# Point mutations in a minibinder against ArsR

The starting design is a 73-residue, three-helix minibinder modelled against the regulatory protein ArsR from Bacillota.

Target sequence: MRGDIYDRRARIAKALAHPLRLKIIDQLASDRERCVCELVEAIGCDQPVISKHLAVLRNAGVVAFRQEGTSVYYRLRTPCIKNFLECIDRVIKEDLQEIKKEMDGVFSCIDLG

Starting design: GPSEEFARAASRGMDAARETIARRMREGVRLDDIDEEALDAFAEIAGPAMKSQDEAIEYIRLEDEIAALVFNQ

The binder meets ArsR mainly through its second and third helices. On helix 2, D33, E36 and D40 form salt bridges with target K14, R21 and K52, respectively, while L39 rests against that same K52. In the following loop, binder M50 lies on target Q47 and P48. Along helix 3, I60 sits against target F65 and V72, E63 and D64 pair with target R58, and F71 reaches target R11.

All structures and binding outcomes here come from computation, with no experimental measurement behind them. Each candidate adds one mutation to the template, the best design so far, and is compared with it.

## Candidate 1: D54E

Binder D54, on helix 3, only grazes target T70. Lengthening it to glutamate leaves predicted affinity about the same. E54 is just as marginal a contact, which may be why the extra methylene gains nothing. Binder F71 also loses its packing against target R11. The starting design remains the template.

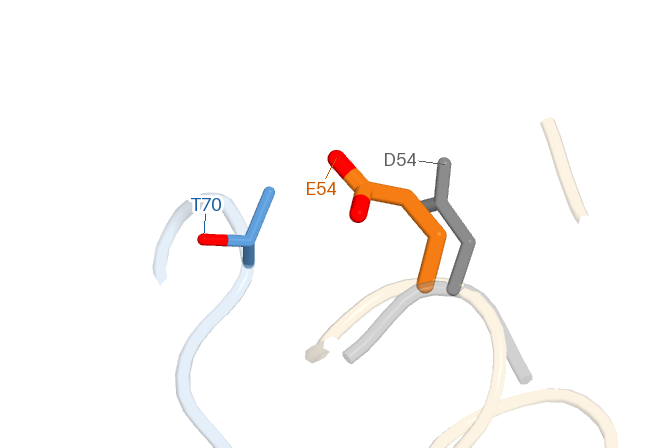
D54E beside target T70, with the old side chain in gray, the new one in orange and target residues in blue. Here and below, any dashes link polar atoms that lie close in one sampled model; the description keeps to bonds found in a majority of the models.

## Candidate 2: G1Q

Glutamine replaces G1, at the binder's N-terminus, which has no stable contact with ArsR. Predicted affinity holds level, and the mutation is not kept. Q1 finds no lasting partner either, consistent with a position outside the interface.

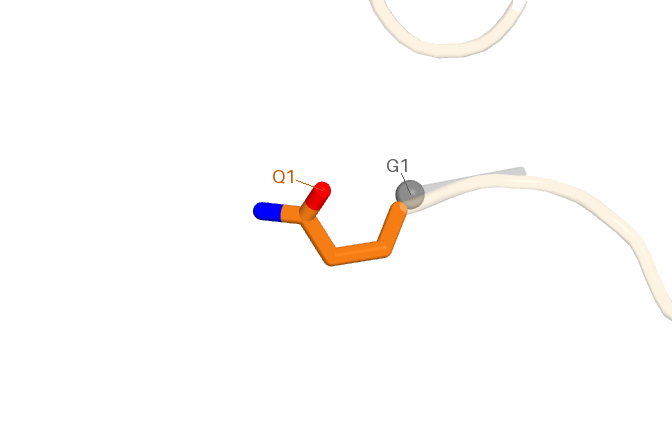
G1Q, with no target residue near enough to draw.

## Candidate 3: F71Y

Near the end of helix 3, binder F71 leans on target R11, and tyrosine adds a hydroxyl to its ring. There is no real change in predicted affinity. Y71 makes the same contact, suggesting that either aromatic ring serves. The template keeps F71.

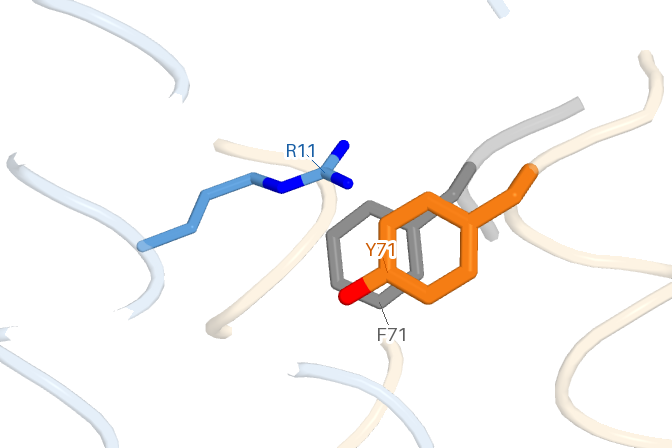
F71Y next to target R11.

## Candidate 4: A56Q

Binder A56, a small helix 3 residue that just brushes target Q47, becomes glutamine. Predicted affinity rises, and this candidate becomes the template. Q56 reaches target V36, and binder I57 gains packing against target V72. The longer side chain probably fills space that a methyl group leaves open.

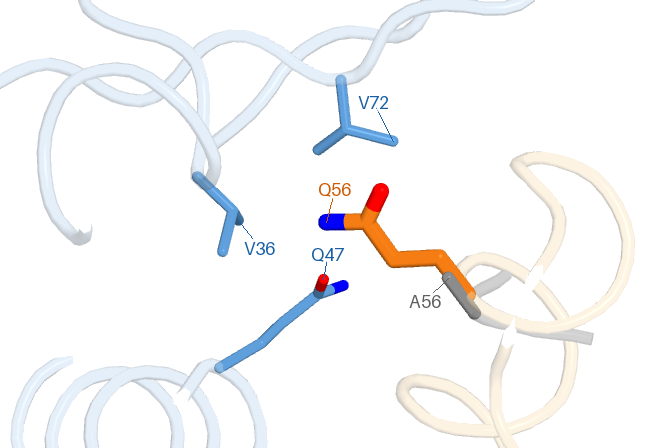
A56Q among target V36, Q47 and V72.

## Candidate 5: A67G

This mutation removes the methyl group of binder A67, which lightly touches target N59 from helix 3. Predicted affinity falls, so alanine stays. G67 still skims N59, but contacts rearrange elsewhere: binder I34 leaves target V56 and N59, and binder L39 shifts from target K52 to A55. Glycine's low helix propensity may unsettle the binding face.

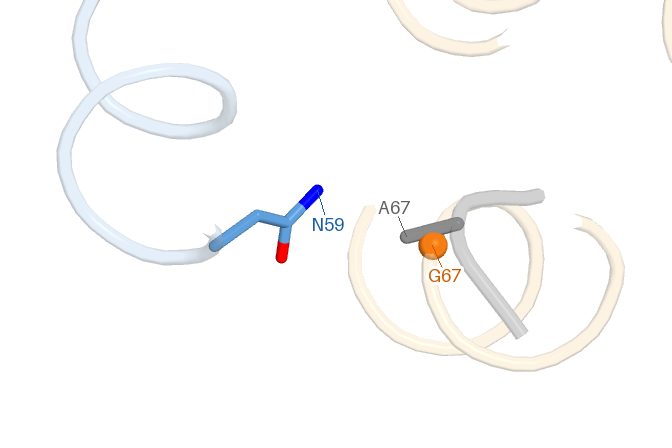
A67G opposite target N59.

## Candidate 6: D40Y

Tyrosine takes the place of binder D40, the helix 2 aspartate that forms a salt bridge with target K52. Predicted affinity falls sharply, and the candidate is set aside. No reliable bound arrangement emerges, so the contacts of Y40 are unknown. A plausible cause is the loss of a charge pair, compounded by fitting a bulky ring into its place.

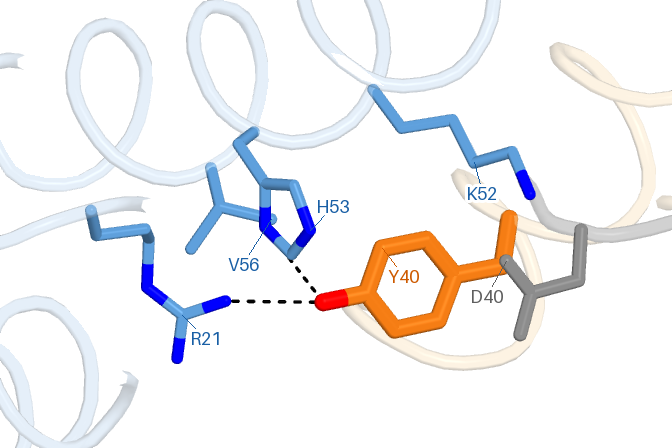
D40Y with target R21, K52, H53 and V56.

## Candidate 7: D33N

In the current template, binder D33 on helix 2 makes a salt bridge with target R11 and a hydrogen bond to target N59. With asparagine, similar in shape but neutral, predicted affinity falls. N33 hydrogen-bonds to target K14 instead, and binder I34 loses its packing on target V56 and N59. A new hydrogen bond from binder Q53 to target S71 does not compensate. Negative charge seems to matter beside this basic patch, and D33 is retained.

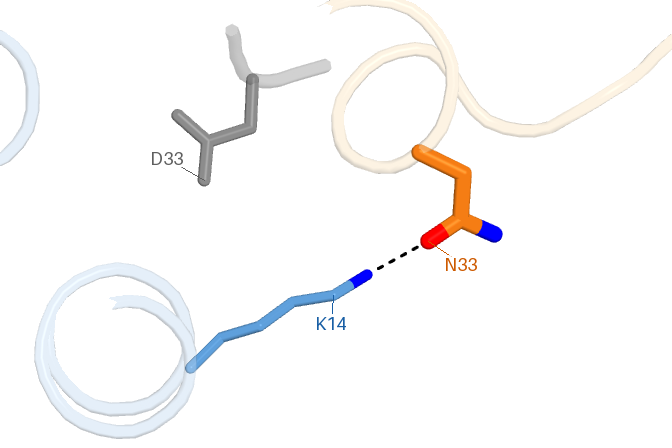
D33N near target K14, with the old binder laid onto the new pose.

## Candidate 8: Y59L

Binder Y59, which lies against target S51 from helix 3, is changed to leucine. The result is a fall in predicted affinity. L59 hardly reaches S51, and binder E63 loses both its hydrogen bond and its packing with that serine. The tyrosine may therefore support a neighbor's contacts as well as making its own, and it stays in the template.

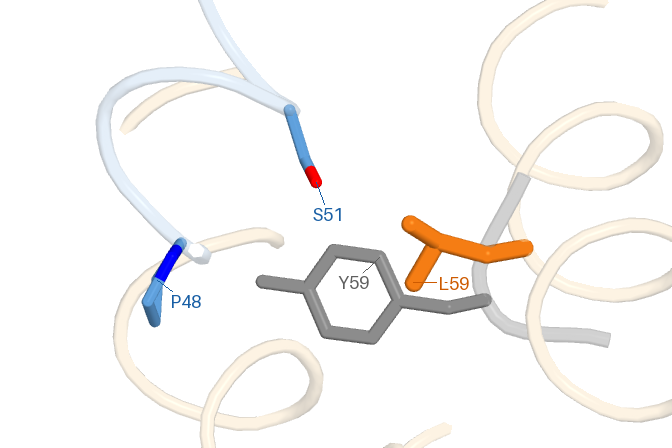
Y59L alongside target P48 and S51.

## Candidate 9: I60V

On helix 3, binder I60 nestles against F65 and V72 in the target's strands. Trimming it by one carbon to valine makes predicted affinity fall. V60 keeps F65 but no longer reaches V72, and binder I57 loses V72 too. This hydrophobic patch appears to need the reach of isoleucine, which is kept.

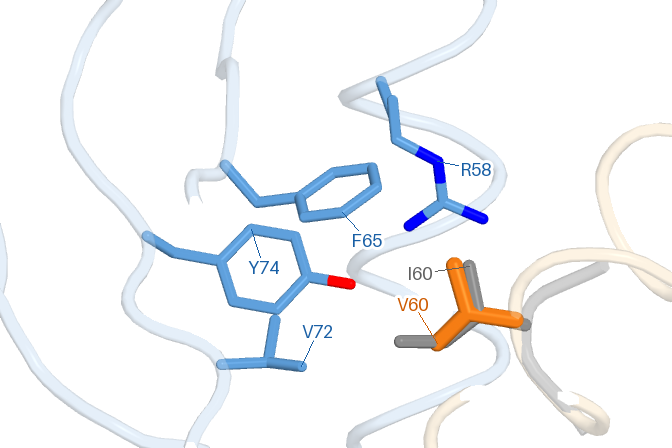
I60V with target R58, F65, V72 and Y74.

## Candidate 10: E36K

Binder E36, on helix 2, forms salt bridges with target R21 and K52 and packs against target K52 and V56. Lysine reverses its charge. Predicted affinity falls steeply, and the template is unchanged. The variant cannot be placed on ArsR with confidence, but repulsion is a likely explanation, since a positive side chain would face two positive target residues.

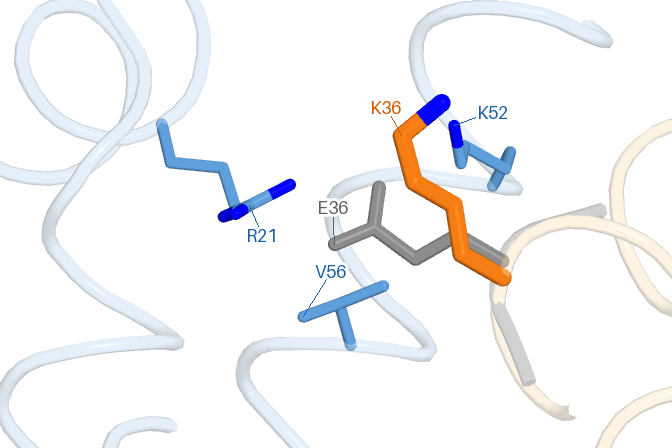
E36K with target R21, K52 and V56, the variant laid onto the earlier design's pose.

## Candidate 11: F71E

The binder's F71 ring, resting on target R11, is exchanged for glutamate. Predicted affinity falls, and the mutation is dropped. E71 forms a salt bridge with target R2 in place of the R11 packing. Binder I34 also loses target V56 and N59, and binder L39 loses target K52. Since tyrosine is tolerated here, aromatic packing seems worth more than this new charge pair.

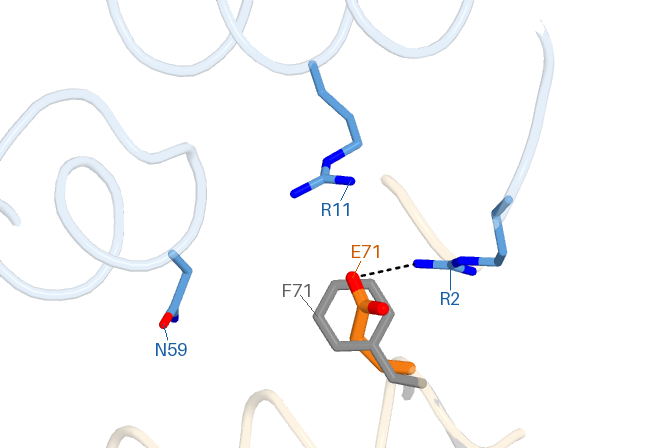
F71E among target R2, R11 and N59.

## Candidate 12: R30D

Binder R30 sits in the loop before helix 2, without a consistent target partner. When it becomes aspartate, predicted affinity rises. D30 forms a salt bridge with target K14, while binder D32 gains one with target R11 and packs against K14. Swapping a positive charge for a negative one probably suits this basic surface.

The gain comes even though binder I34 loses target V56 and N59 and binder I57 loses target V72, so those losses alone need not explain the earlier falls. The template now carries A56Q and R30D.

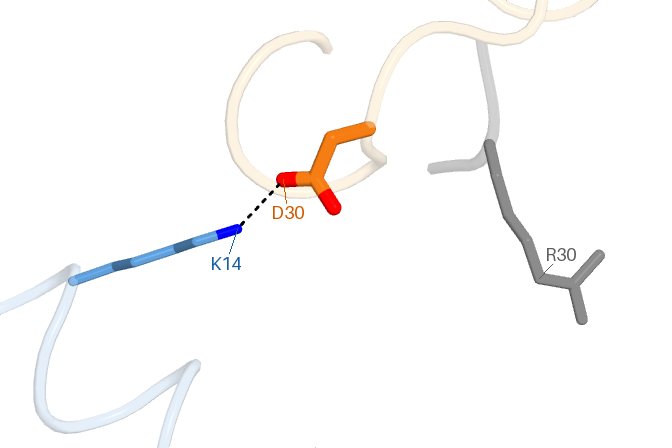
R30D near target K14, with the old binder laid onto the new pose.

## Candidate 13: E63M

From helix 3, binder E63 hydrogen-bonds to target S51, packs against target S51 and A55, and pairs with target R58. Methionine offers similar length without the charge. A large fall in predicted affinity follows, and E63 stays. M63 lies against target K52 and A55, but that nonpolar contact apparently cannot replace the hydrogen bond and salt bridge.

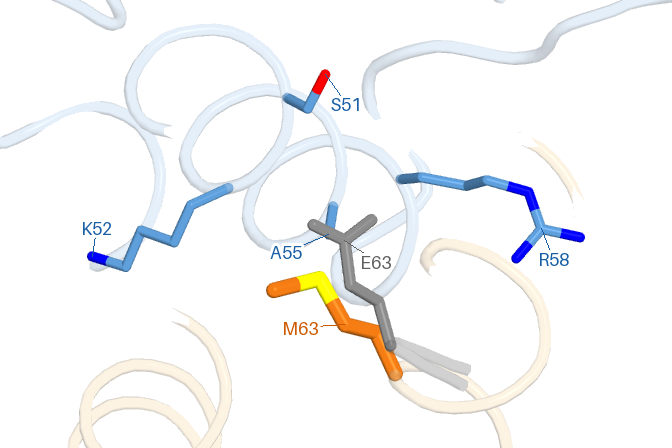
E63M with target S51, K52, A55 and R58.

## Candidate 14: D35F

Phenylalanine replaces binder D35, a helix 2 residue in only glancing contact with target V56. Predicted affinity rises, and D35F joins the template. The ring spreads over target A55, V56 and N59. Binder D40 adds packing against target K52, while binder A67 gives up target N59. The likely benefit is burial of a largely nonpolar patch that aspartate is poorly suited to cover.

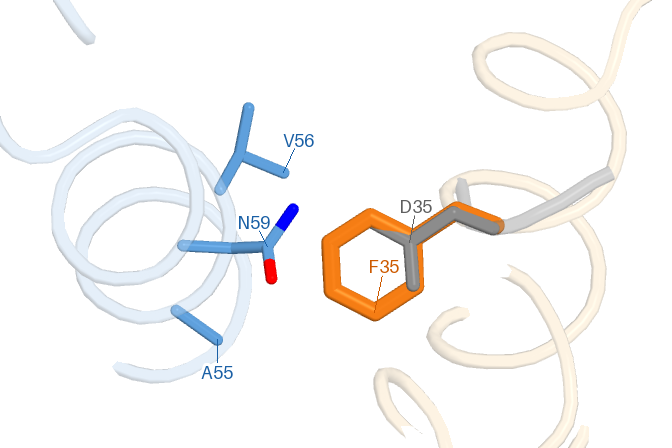
D35F facing target A55, V56 and N59.

## Candidate 15: D54L

Binder D54, still only skirting target T70, is changed to leucine. Predicted affinity scarcely moves, so the template keeps aspartate. L54 does pack against T70, but the added contact brings no evident benefit. Together with D54E, this suggests a tolerant position at the rim of the interface.

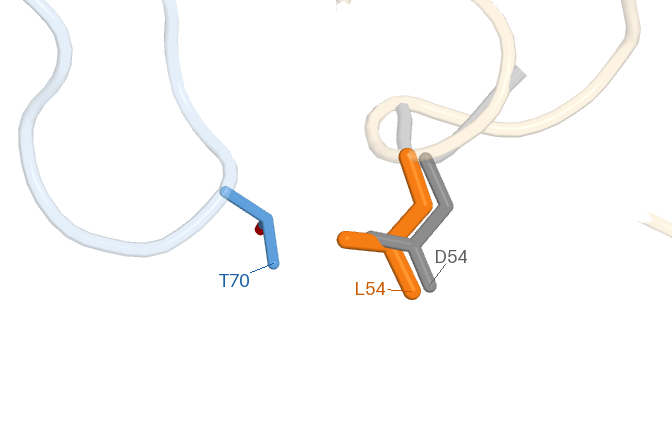
D54L beside target T70.

## Candidate 16: L39T

On helix 2, binder L39 fits against target K52 and A55. With the smaller, more polar threonine, predicted affinity falls a long way. T39 retains only a faint touch on K52, and packing also disappears between binder M50 and target P48 and between binder E63 and target S51. Leucine, which is retained, probably helps seat the surrounding interface.

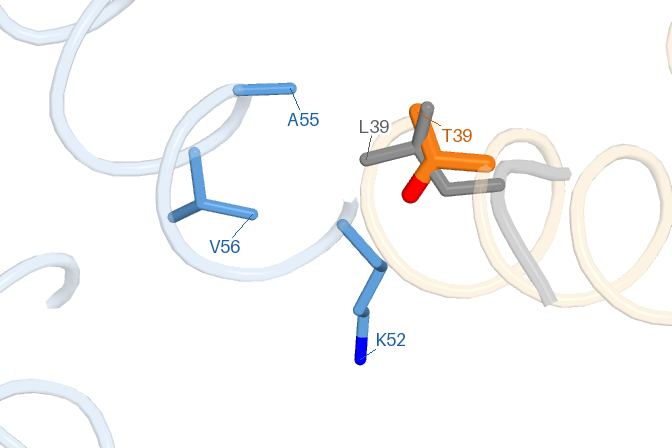
L39T with target K52, A55 and V56.

## Candidate 17: Q56M

Methionine replaces binder Q56, the helix 3 residue in contact with target V36. Predicted affinity is essentially unchanged, and glutamine stays. M56 packs against the same valine. Since glutamine outperforms alanine and methionine matches glutamine, reach seems to matter more here than the amide group.

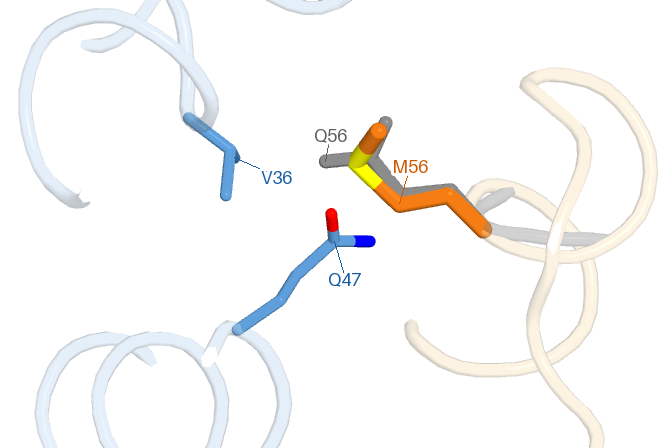
Q56M next to target V36 and Q47.

## The final design: R30D, D35F and A56Q

The best design overall is candidate 14, which carries R30D, D35F and A56Q. Its predicted affinity is far above that of the starting design, and its interface is modelled with confidence.

Final sequence: GPSEEFARAASRGMDAARETIARRMREGVDLDDIFEEALDAFAEIAGPAMKSQDEQIEYIRLEDEIAALVFNQ

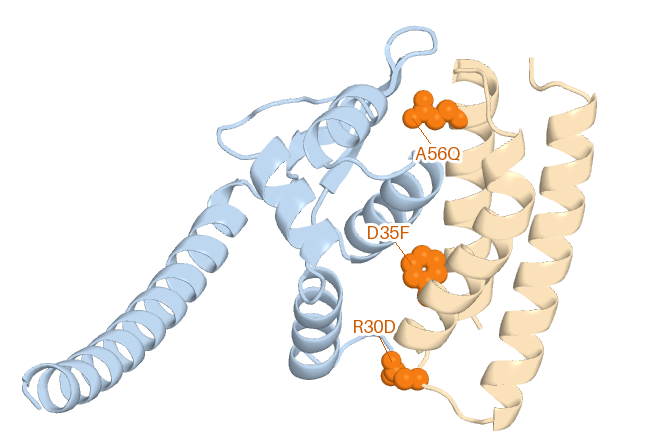
The whole final complex, with ArsR in pale blue, the binder in pale orange and the side chains changed by R30D, D35F and A56Q as orange spheres.

## What ArsR wants from a binder

The predictions favor acidic side chains facing the target's basic residues. Binder E36 pairs with target R21 and K52, D40 with target K52, and E63 with target R58, and the replacement tried at each is very costly. Aspartates at binder positions 30 and 33 are also preferred, near target R11 and K14.

Among these charges, the models favor side chains large enough to pack closely. On helix 2, that means F35 over target A55, V56 and N59, and L39 against target K52 and A55. On helix 3, it means glutamine or methionine at 56 to reach target V36, Y59 against target S51, I60 on target F65 and V72, and an aromatic ring at 71 beside target R11. Binder positions 1 and 54 are indifferent to the mutations tried.

The predictions argue against removing or reversing the paired charges, shrinking the packing residues, or putting glycine at binder position 67. They do not reward acid everywhere, however: at binder positions 35 and 71, phenylalanine gives higher predicted affinity than the acidic alternative.